Client: What surface does my nanobody cover on its target, a PaaI family thioesterase?

The target sequence is MNSNLNEMLQGENEMDLKIPPPIFLDMEGEVLDSGENFMKIRFPVKERYQNPFGYMQGGMLVAAMDNTIGPLSFMVAPPNVTTQLNISYIRPVTAETPYIIVEATVKEQTRKMLFIEARALNPEGKVLCLAQATHQVL

The starting nanobody is EVQLVESGGGLVQAGGSLRLSCAASGSISDFKRIGWYRQAPGKQRVVVASILVFGLLSYSNSVKGRFTISRDNAKNTVYLQMNSLKPEDTAVYYCWLNLRTGGEYWGQGTQVTVSS

Folding the sequences together gives this model.
Amino acid sequence: MNSNLNEMLQGENEMDLKIPPPIFLDMEGEVLDSGENFMKIRFPVKERYQNPFGYMQGGMLVAAMDNTIGPLSFMVAPPNVTTQLNISYIRPVTAETPYIIVEATVKEQTRKMLFIEARALNPEGKVLCLAQATHQVL
Amino acid sequence: EVQLVESGGGLVQAGGSLRLSCAASGSISDFKRIGWYRQAPGKQRVVVASILVFGLLSYSNSVKGRFTISRDNAKNTVYLQMNSLKPEDTAVYYCWLNLRTGGEYWGQGTQVTVSS
Repeated sequence: MNSNLNEMLQGENEMDLKIPPPIFLDMEGEVLDSGENFMKIRFPVKERYQNPFGYMQGGMLVAAMDNTIGPLSFMVAPPNVTTQLNISYIRPVTAETPYIIVEATVKEQTRKMLFIEARALNPEGKVLCLAQATHQVL
Repeated sequence: EVQLVESGGGLVQAGGSLRLSCAASGSISDFKRIGWYRQAPGKQRVVVASILVFGLLSYSNSVKGRFTISRDNAKNTVYLQMNSLKPEDTAVYYCWLNLRTGGEYWGQGTQVTVSS
């Protein structure tokens, strides 16, 4: 791992952005794969994310998904922001789930807009969550 | 137009280390992906390590924990620190850059040979 975080941050920062994003570092994301129009990131499931039922809080699952959609959006378009994020929760992320994998794909791109879909999977490949995102170029 | 020049390759014994450098002729700050591919004899060129937007790092499974990619934007240089080298790491290593504007650029490659 590169021990000089400042070099990494300066290499990415056209808009004085916090690079890497603090939330990405906090969730300990690991990029597993990326390509022209997709991104795949693994996030460990941490006990401190649990709701009263002992399942990962839905909002934390969405944070992991947005932490995958965001970098993908900056790979394919000028600086942009999320304007809509629609979520369907499919299966709980239980205490026995050691990590999730988020896969995001660009579905459509215009000069001003991005349309991205994502899903979160458990280690066995079962779908935990589906997402649709709309981003607007600044 | 960006030109990429690799250096730092060579012959090393298994278990050893090498540090590759890739000097770019222009700014590398506006990229989609920048990093390293390698091509072993008779094989296709495959990705080794990349720096993505937001400073996110990606490594192939075969090099995780042993290789570290980094960059110095002031020097327009990308580095690959290769530790715990194995004979299967023997390959020509290519620096590679994919600009946000769509250009893709490759260096000429540097030979890394790991002897048992």

Consultant: It covers a largely hydrophobic patch formed by target P21, F24, V31, M39, P71, F74 and M75, mainly through binder L52, V53, F54 and L56 in CDR2. All structures and binding changes here are computed, with no measurement to confirm them.

Client: The first round mutates the binder from V to A at position 53 and L to S at position 57. What happens?

Consultant: The pair is predicted to be very harmful. Binder V53 rests against target P71, F74 and M75, while binder L57 only grazes target V31. The mutant has no reliable pose, possibly because it loses hydrophobic surface. The start remains the running best.

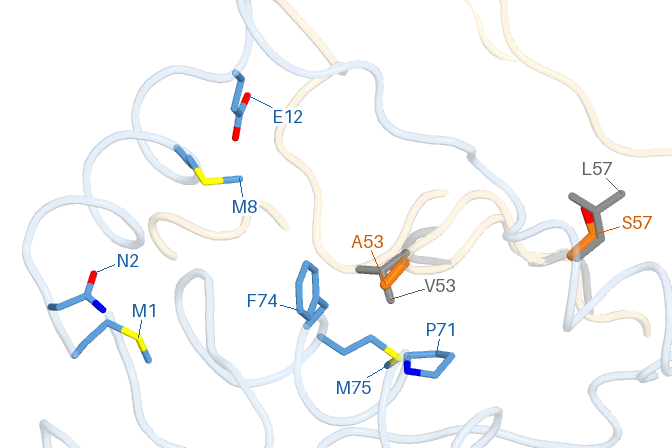
V to A at position 53 and L to S at position 57 (old side chains gray, new orange), with target P71, F74 and M75 in blue. Here and below, any dashes link polar atoms that lie close in one sampled model; the text follows the consensus of the predictions, so the two can differ.

Client: What about S to R at position 29 and F to Y at position 31?

Consultant: These are predicted to be harmless but bring no gain, so neither is kept. The pose shifts and binder R29 brushes target E14, but binder S29, F31 and Y31 make no lasting contact.

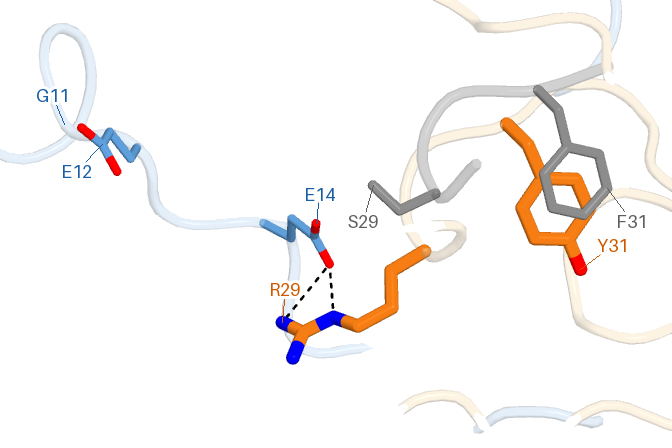
S to R at position 29 and F to Y at position 31, with target G11, E12 and E14.

Client: And F to N at position 31 with F to G at position 54?

Consultant: The calculation strongly disfavors them. Binder F54 lies against target P21, P71 and F74, and glycine has no side chain to replace it. That probably matters more than changing the unengaged binder F31, though the mutant cannot be placed confidently.

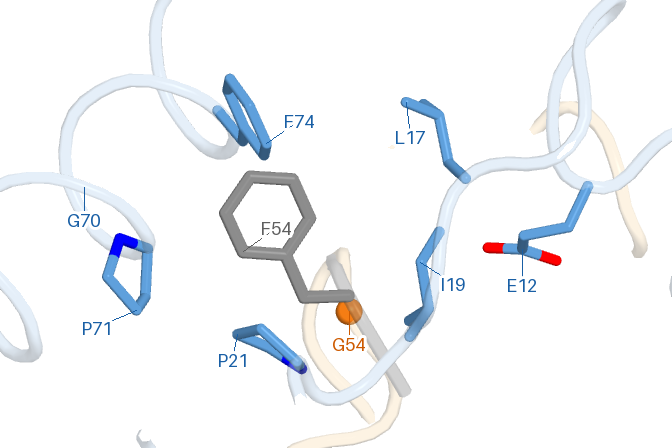
F to G at position 54, with target P21, P71 and F74.

Client: How do L to Q at position 56 and R to D at position 100 fare?

Consultant: They are far inferior by the score. Binder L56 touches target F24, V31 and P71, and R100 in CDR3 hydrogen-bonds to the backbone of target F74 and A77. No dependable pose emerges, perhaps because glutamine is too polar and aspartate cannot donate those bonds.

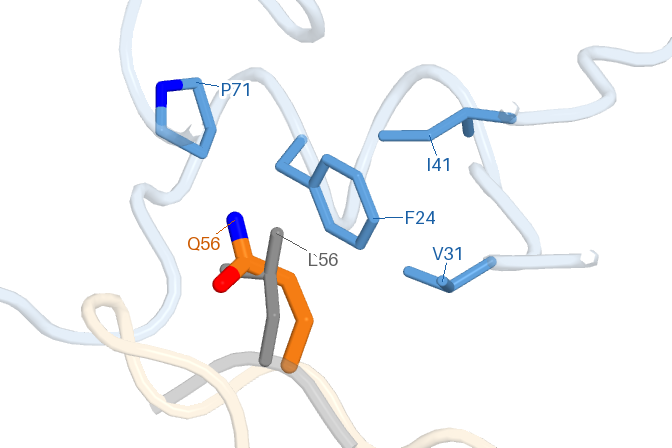
L to Q at position 56, with target F24, V31 and P71.

Client: What of V to I at position 53 and F to Y at position 54?

Consultant: This round is predicted to be harmful. Both mutations enlarge side chains that meet target P71 and F74. Crowding is plausible, but the new pose is too uncertain to tell.

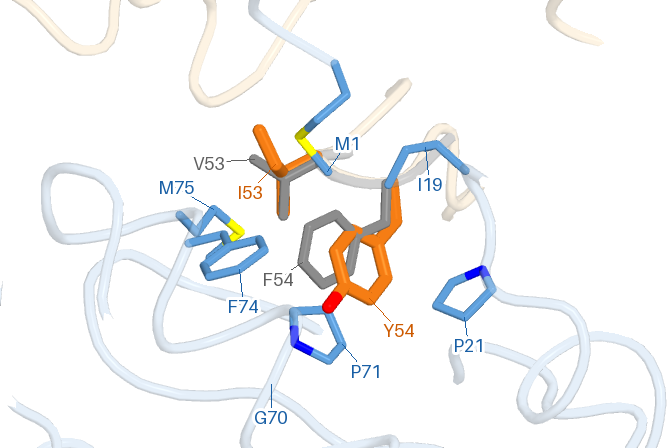
V to I at position 53 and F to Y at position 54, with target P71, F74 and M75.

Client: And S to V at position 27 with F to L at position 54?

Consultant: The calculation favors this design, which becomes the running best. Binder L54 retains target P21, P71 and F74, and binder V27 skims target S3. The pose shifts, bringing binder I28 and F31 in CDR1 onto target M8 and L9, although binder D30 now approaches the like-charged target E12. The added hydrophobic contact may outweigh losses such as that between binder V53 and target P71.

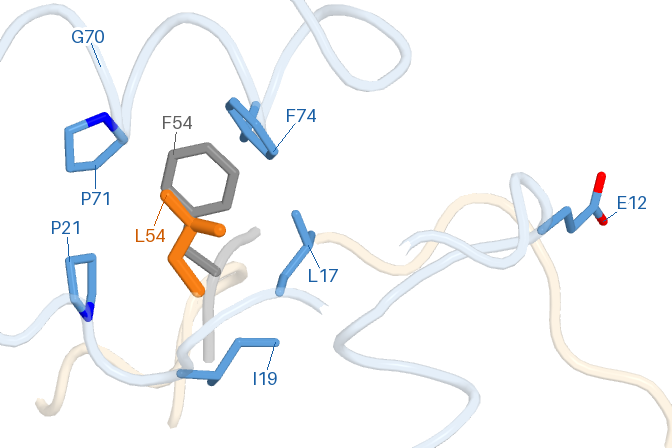
F to L at position 54, with target P21, P71 and F74.

Client: From there, what do R to Y at position 33 and G to D at position 55 do?

Consultant: They are predicted to be very harmful. Binder Y33 keeps the hydrogen bond to target S34 and adds target G35 and M75. However, binder D55 presses a charge against nonpolar target I19 and P20, which may be costly, and the shifted pose loses the CDR1 packing against target M8 and L9.

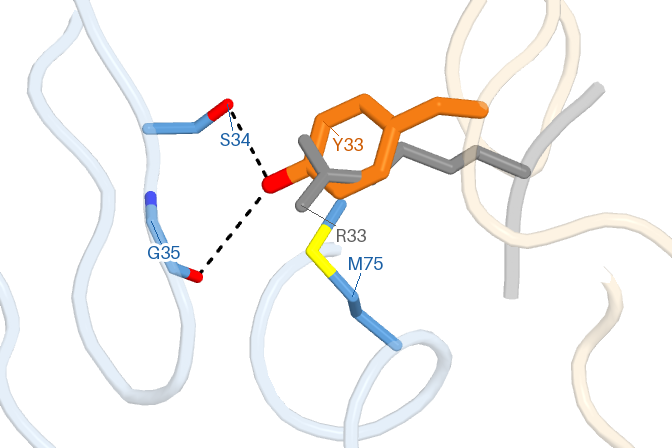
R to Y at position 33, with target S34, G35 and M75.

Client: How about K to R at position 32 and L to F at position 54?

Consultant: The result is inferior by the score. Binder position 32 trades a salt bridge with target E36 for a hydrogen bond to the backbone of target M75. Binder F54 has the same partners as leucine, but the pose moves and binder I28 and F31 lose their hold on target M8 and L9 respectively, a likely cost.

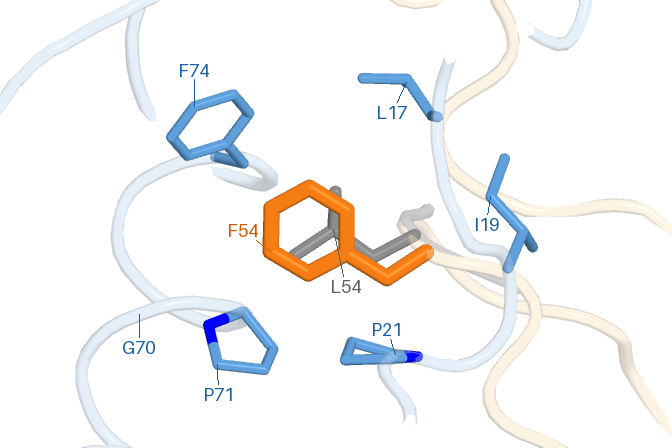
L to F at position 54, with target P21, P71 and F74.

Client: And L to I at position 54 with L to F at position 57?

Consultant: The calculation disfavors them. Binder I54 still meets target P21, P71 and F74, and position 57 still only grazes target V31, so the contacts do not explain the decline.

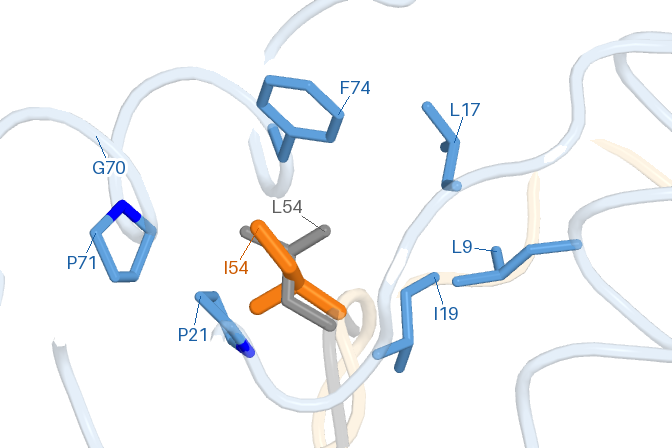
L to I at position 54, with target P21, P71 and F74.

Client: What comes of V to L at position 27 and I to L at position 51?

Consultant: They are predicted to be harmful. Binder position 27 loses its light touch on target S3, while L51 newly reaches target M8. The pose shifts, however, and the lost packing of binder I28 and F31 against target M8 and L9 may outweigh that gain.

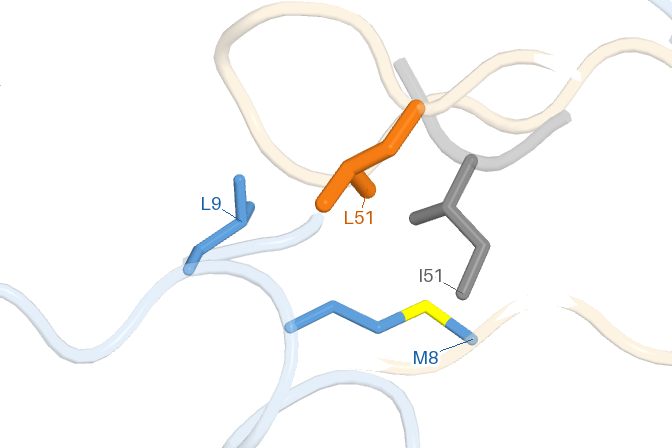
I to L at position 51, with target M8 and L9.

Client: And G to N at position 26 with I to A at position 51?

Consultant: That design is inferior by the score. Binder G26 brushes target M1 and S3, whereas neither new residue holds a contact. The effect may be indirect, since the altered pose separates binder F31 from target L9 and binder L52 from target M39.

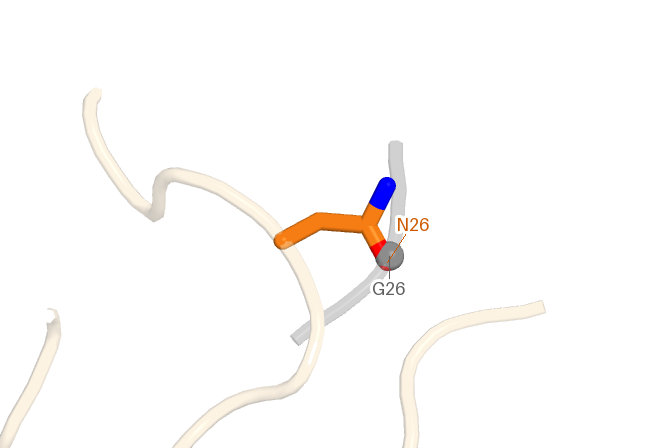
G to N at position 26, with the old binder laid onto the new pose.

Client: What about D to Q at position 30 and F to L at position 31?

Consultant: The pair is predicted to be helpful and joins the running best. Neutral binder Q30 lies against target E12, presumably relieving the repulsion between two acids. Binder L31 keeps target M8 and L9, and binder I51 gains target L9. Neither mutation can be credited alone.

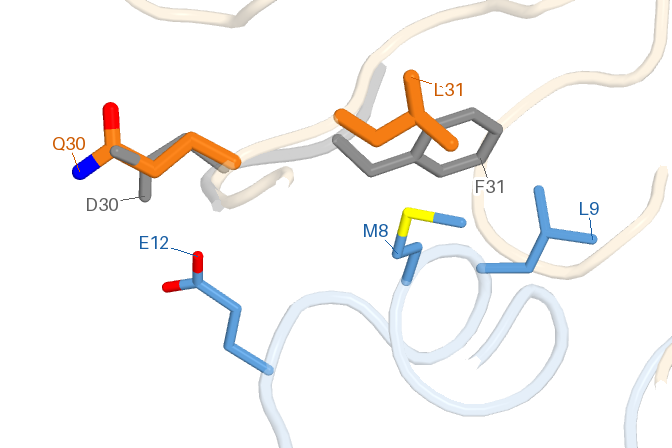
D to Q at position 30 and F to L at position 31, with target M8, L9 and E12.

Client: How do K to R at position 32 and R to Q at position 33 compare?

Consultant: They are superior by the score, and both are carried forward. Binder R32 replaces lysine's salt bridge to target E36 with packing against target E36 and M75 and hydrogen bonds to their backbones. Binder Q33 gives up the bonds to target S34 and only skims target M75. Arginine's several donors at position 32 may more than compensate.

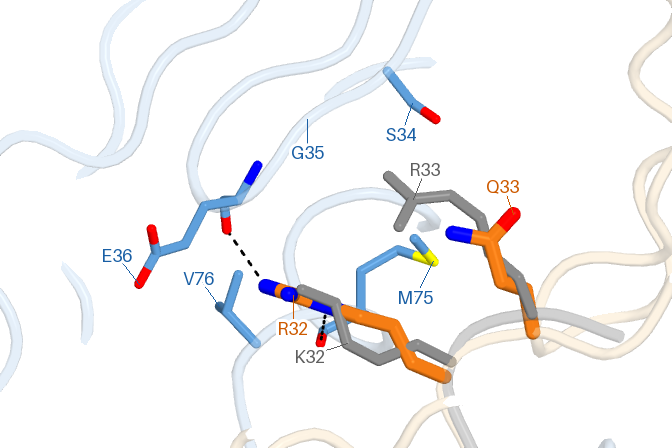
K to R at position 32 and R to Q at position 33, with target S34, E36 and M75.

Client: And I to L at position 51 with L to F at position 52?

Consultant: These are disfavored by the calculation. Binder position 51 keeps target L9. Binder F52 retains target V31 and M75 but exchanges M39 for the polar S34, perhaps a poorer partner for its ring.

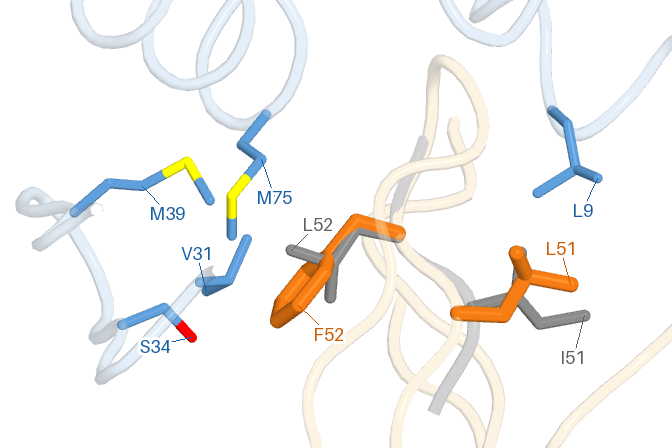
I to L at position 51 and L to F at position 52, with target L9, S34 and M39.

Client: What happens with V to I at position 53 and L to Y at position 54?

Consultant: They are far inferior by the score. Binder I53 keeps target L9, F74 and M75. Binder Y54 adds target P21 but lacks leucine's backbone hydrogen bond to target L9, suggesting that the bulkier pair seats poorly.

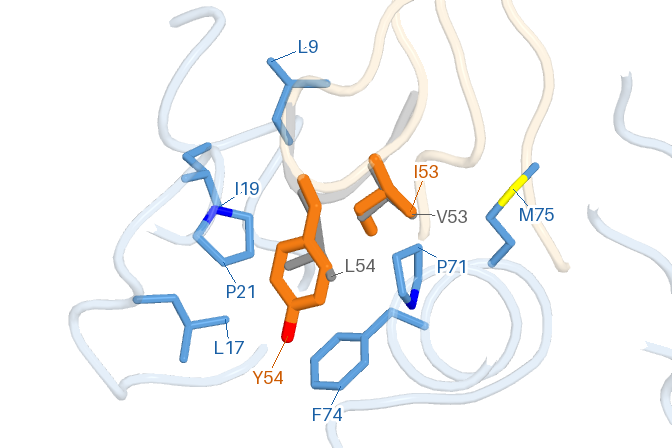
V to I at position 53 and L to Y at position 54, with target L9, P21 and F74.

Client: And L to Y at position 52 with L to M at position 56?

Consultant: This round is predicted to be harmful. Both positions keep their partners, and binder Y52 adds a hydrogen bond to target S34. The cost may lie elsewhere: binder L54 loses its backbone bond to target L9, and binder R100 its salt bridge with target E12.

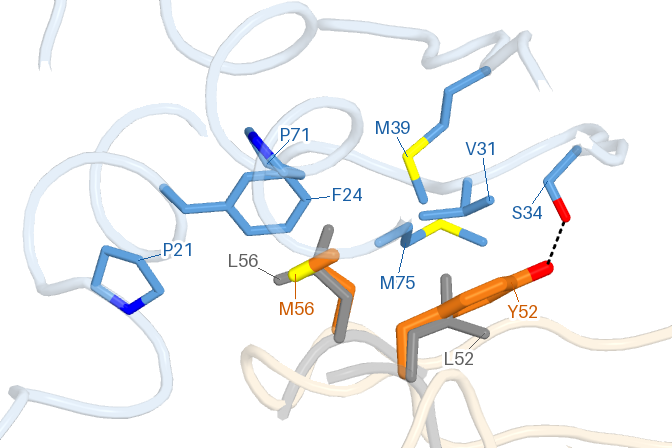
L to Y at position 52 and L to M at position 56, with target F24, V31 and S34.

Client: What of G to V at position 26 and L to V at position 57?

Consultant: The calculation strongly disfavors them. The backbone of binder G26 hydrogen-bonds to target N2 and S3. Valine loses both bonds, and binder I28 and L31 slip off target M8 and L9, while position 57 stays marginal. Glycine may permit a loop shape that larger residues resist.

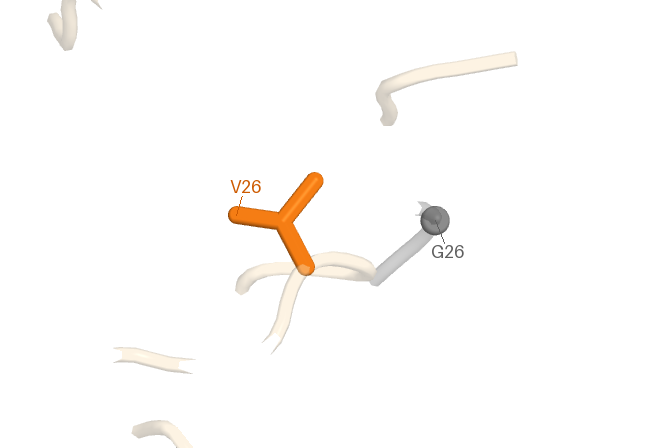
G to V at position 26, with the old binder laid onto the new pose.

Client: And L to I at position 31 with V to A at position 53?

Consultant: The pair is inferior by the score. Binder I31 keeps target M8 and L9, but binder A53 no longer reaches target L9. The bonds from binder L54 to target L9 and binder R100 to target E12 also disappear, so alanine may leave the site underfilled.

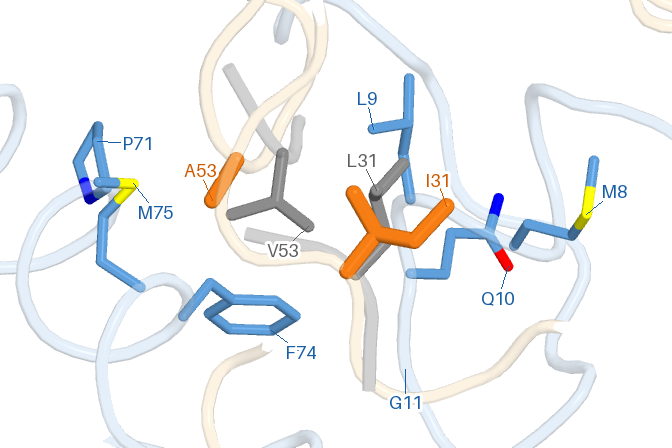
L to I at position 31 and V to A at position 53, with target M8, L9, F74 and M75.

Client: Which design is best overall?

Consultant: The one carrying V27, Q30, L31, R32, Q33 and L54 is far superior to the start by the score, and its predicted interface is confident.

Its sequence is EVQLVESGGGLVQAGGSLRLSCAASGVISQLRQIGWYRQAPGKQRVVVASILVLGLLSYSNSVKGRFTISRDNAKNTVYLQMNSLKPEDTAVYYCWLNLRTGGEYWGQGTQVTVSS

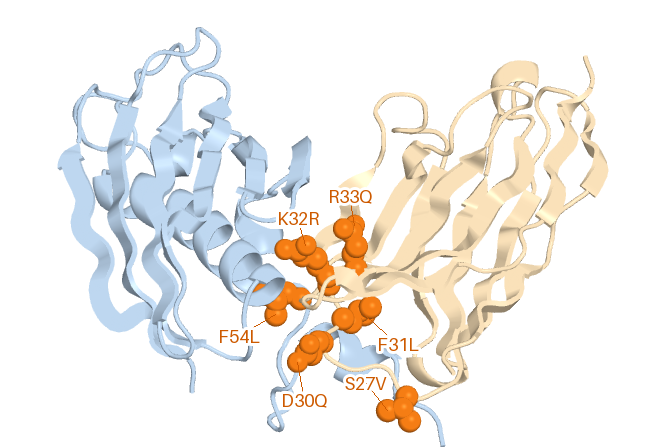
The final complex, with the target pale blue, the binder pale orange and the side chains that differ from the start as orange spheres.

Client: What does this target want from a binder?

Consultant: Mutations come in pairs here, so individual preferences are inferences. The predictions favor a medium-sized aliphatic core of binder I51, L52, V53, L54 and L56 over target L9, F24, V31, M39, P71, F74 and M75.

In CDR1, they favor glycine at position 26 beside target N2 and S3, hydrophobic side chains at 28 and 31 against target M8 and L9, and a neutral polar one at 30 beside target E12. Around the rim, binder R32, paired with Q33, bonds to the target backbone, while binder K64 and R100 form salt bridges with target E30 and E12.

The predictions argue against aromatics at binder positions 52 and 54, glycine or isoleucine at 54, resizing V53, replacing G26 or I51, and acids at 30, 55 or 100. They also disfavor gaining a local contact at the price of pulling CDR1 away from target M8 and L9.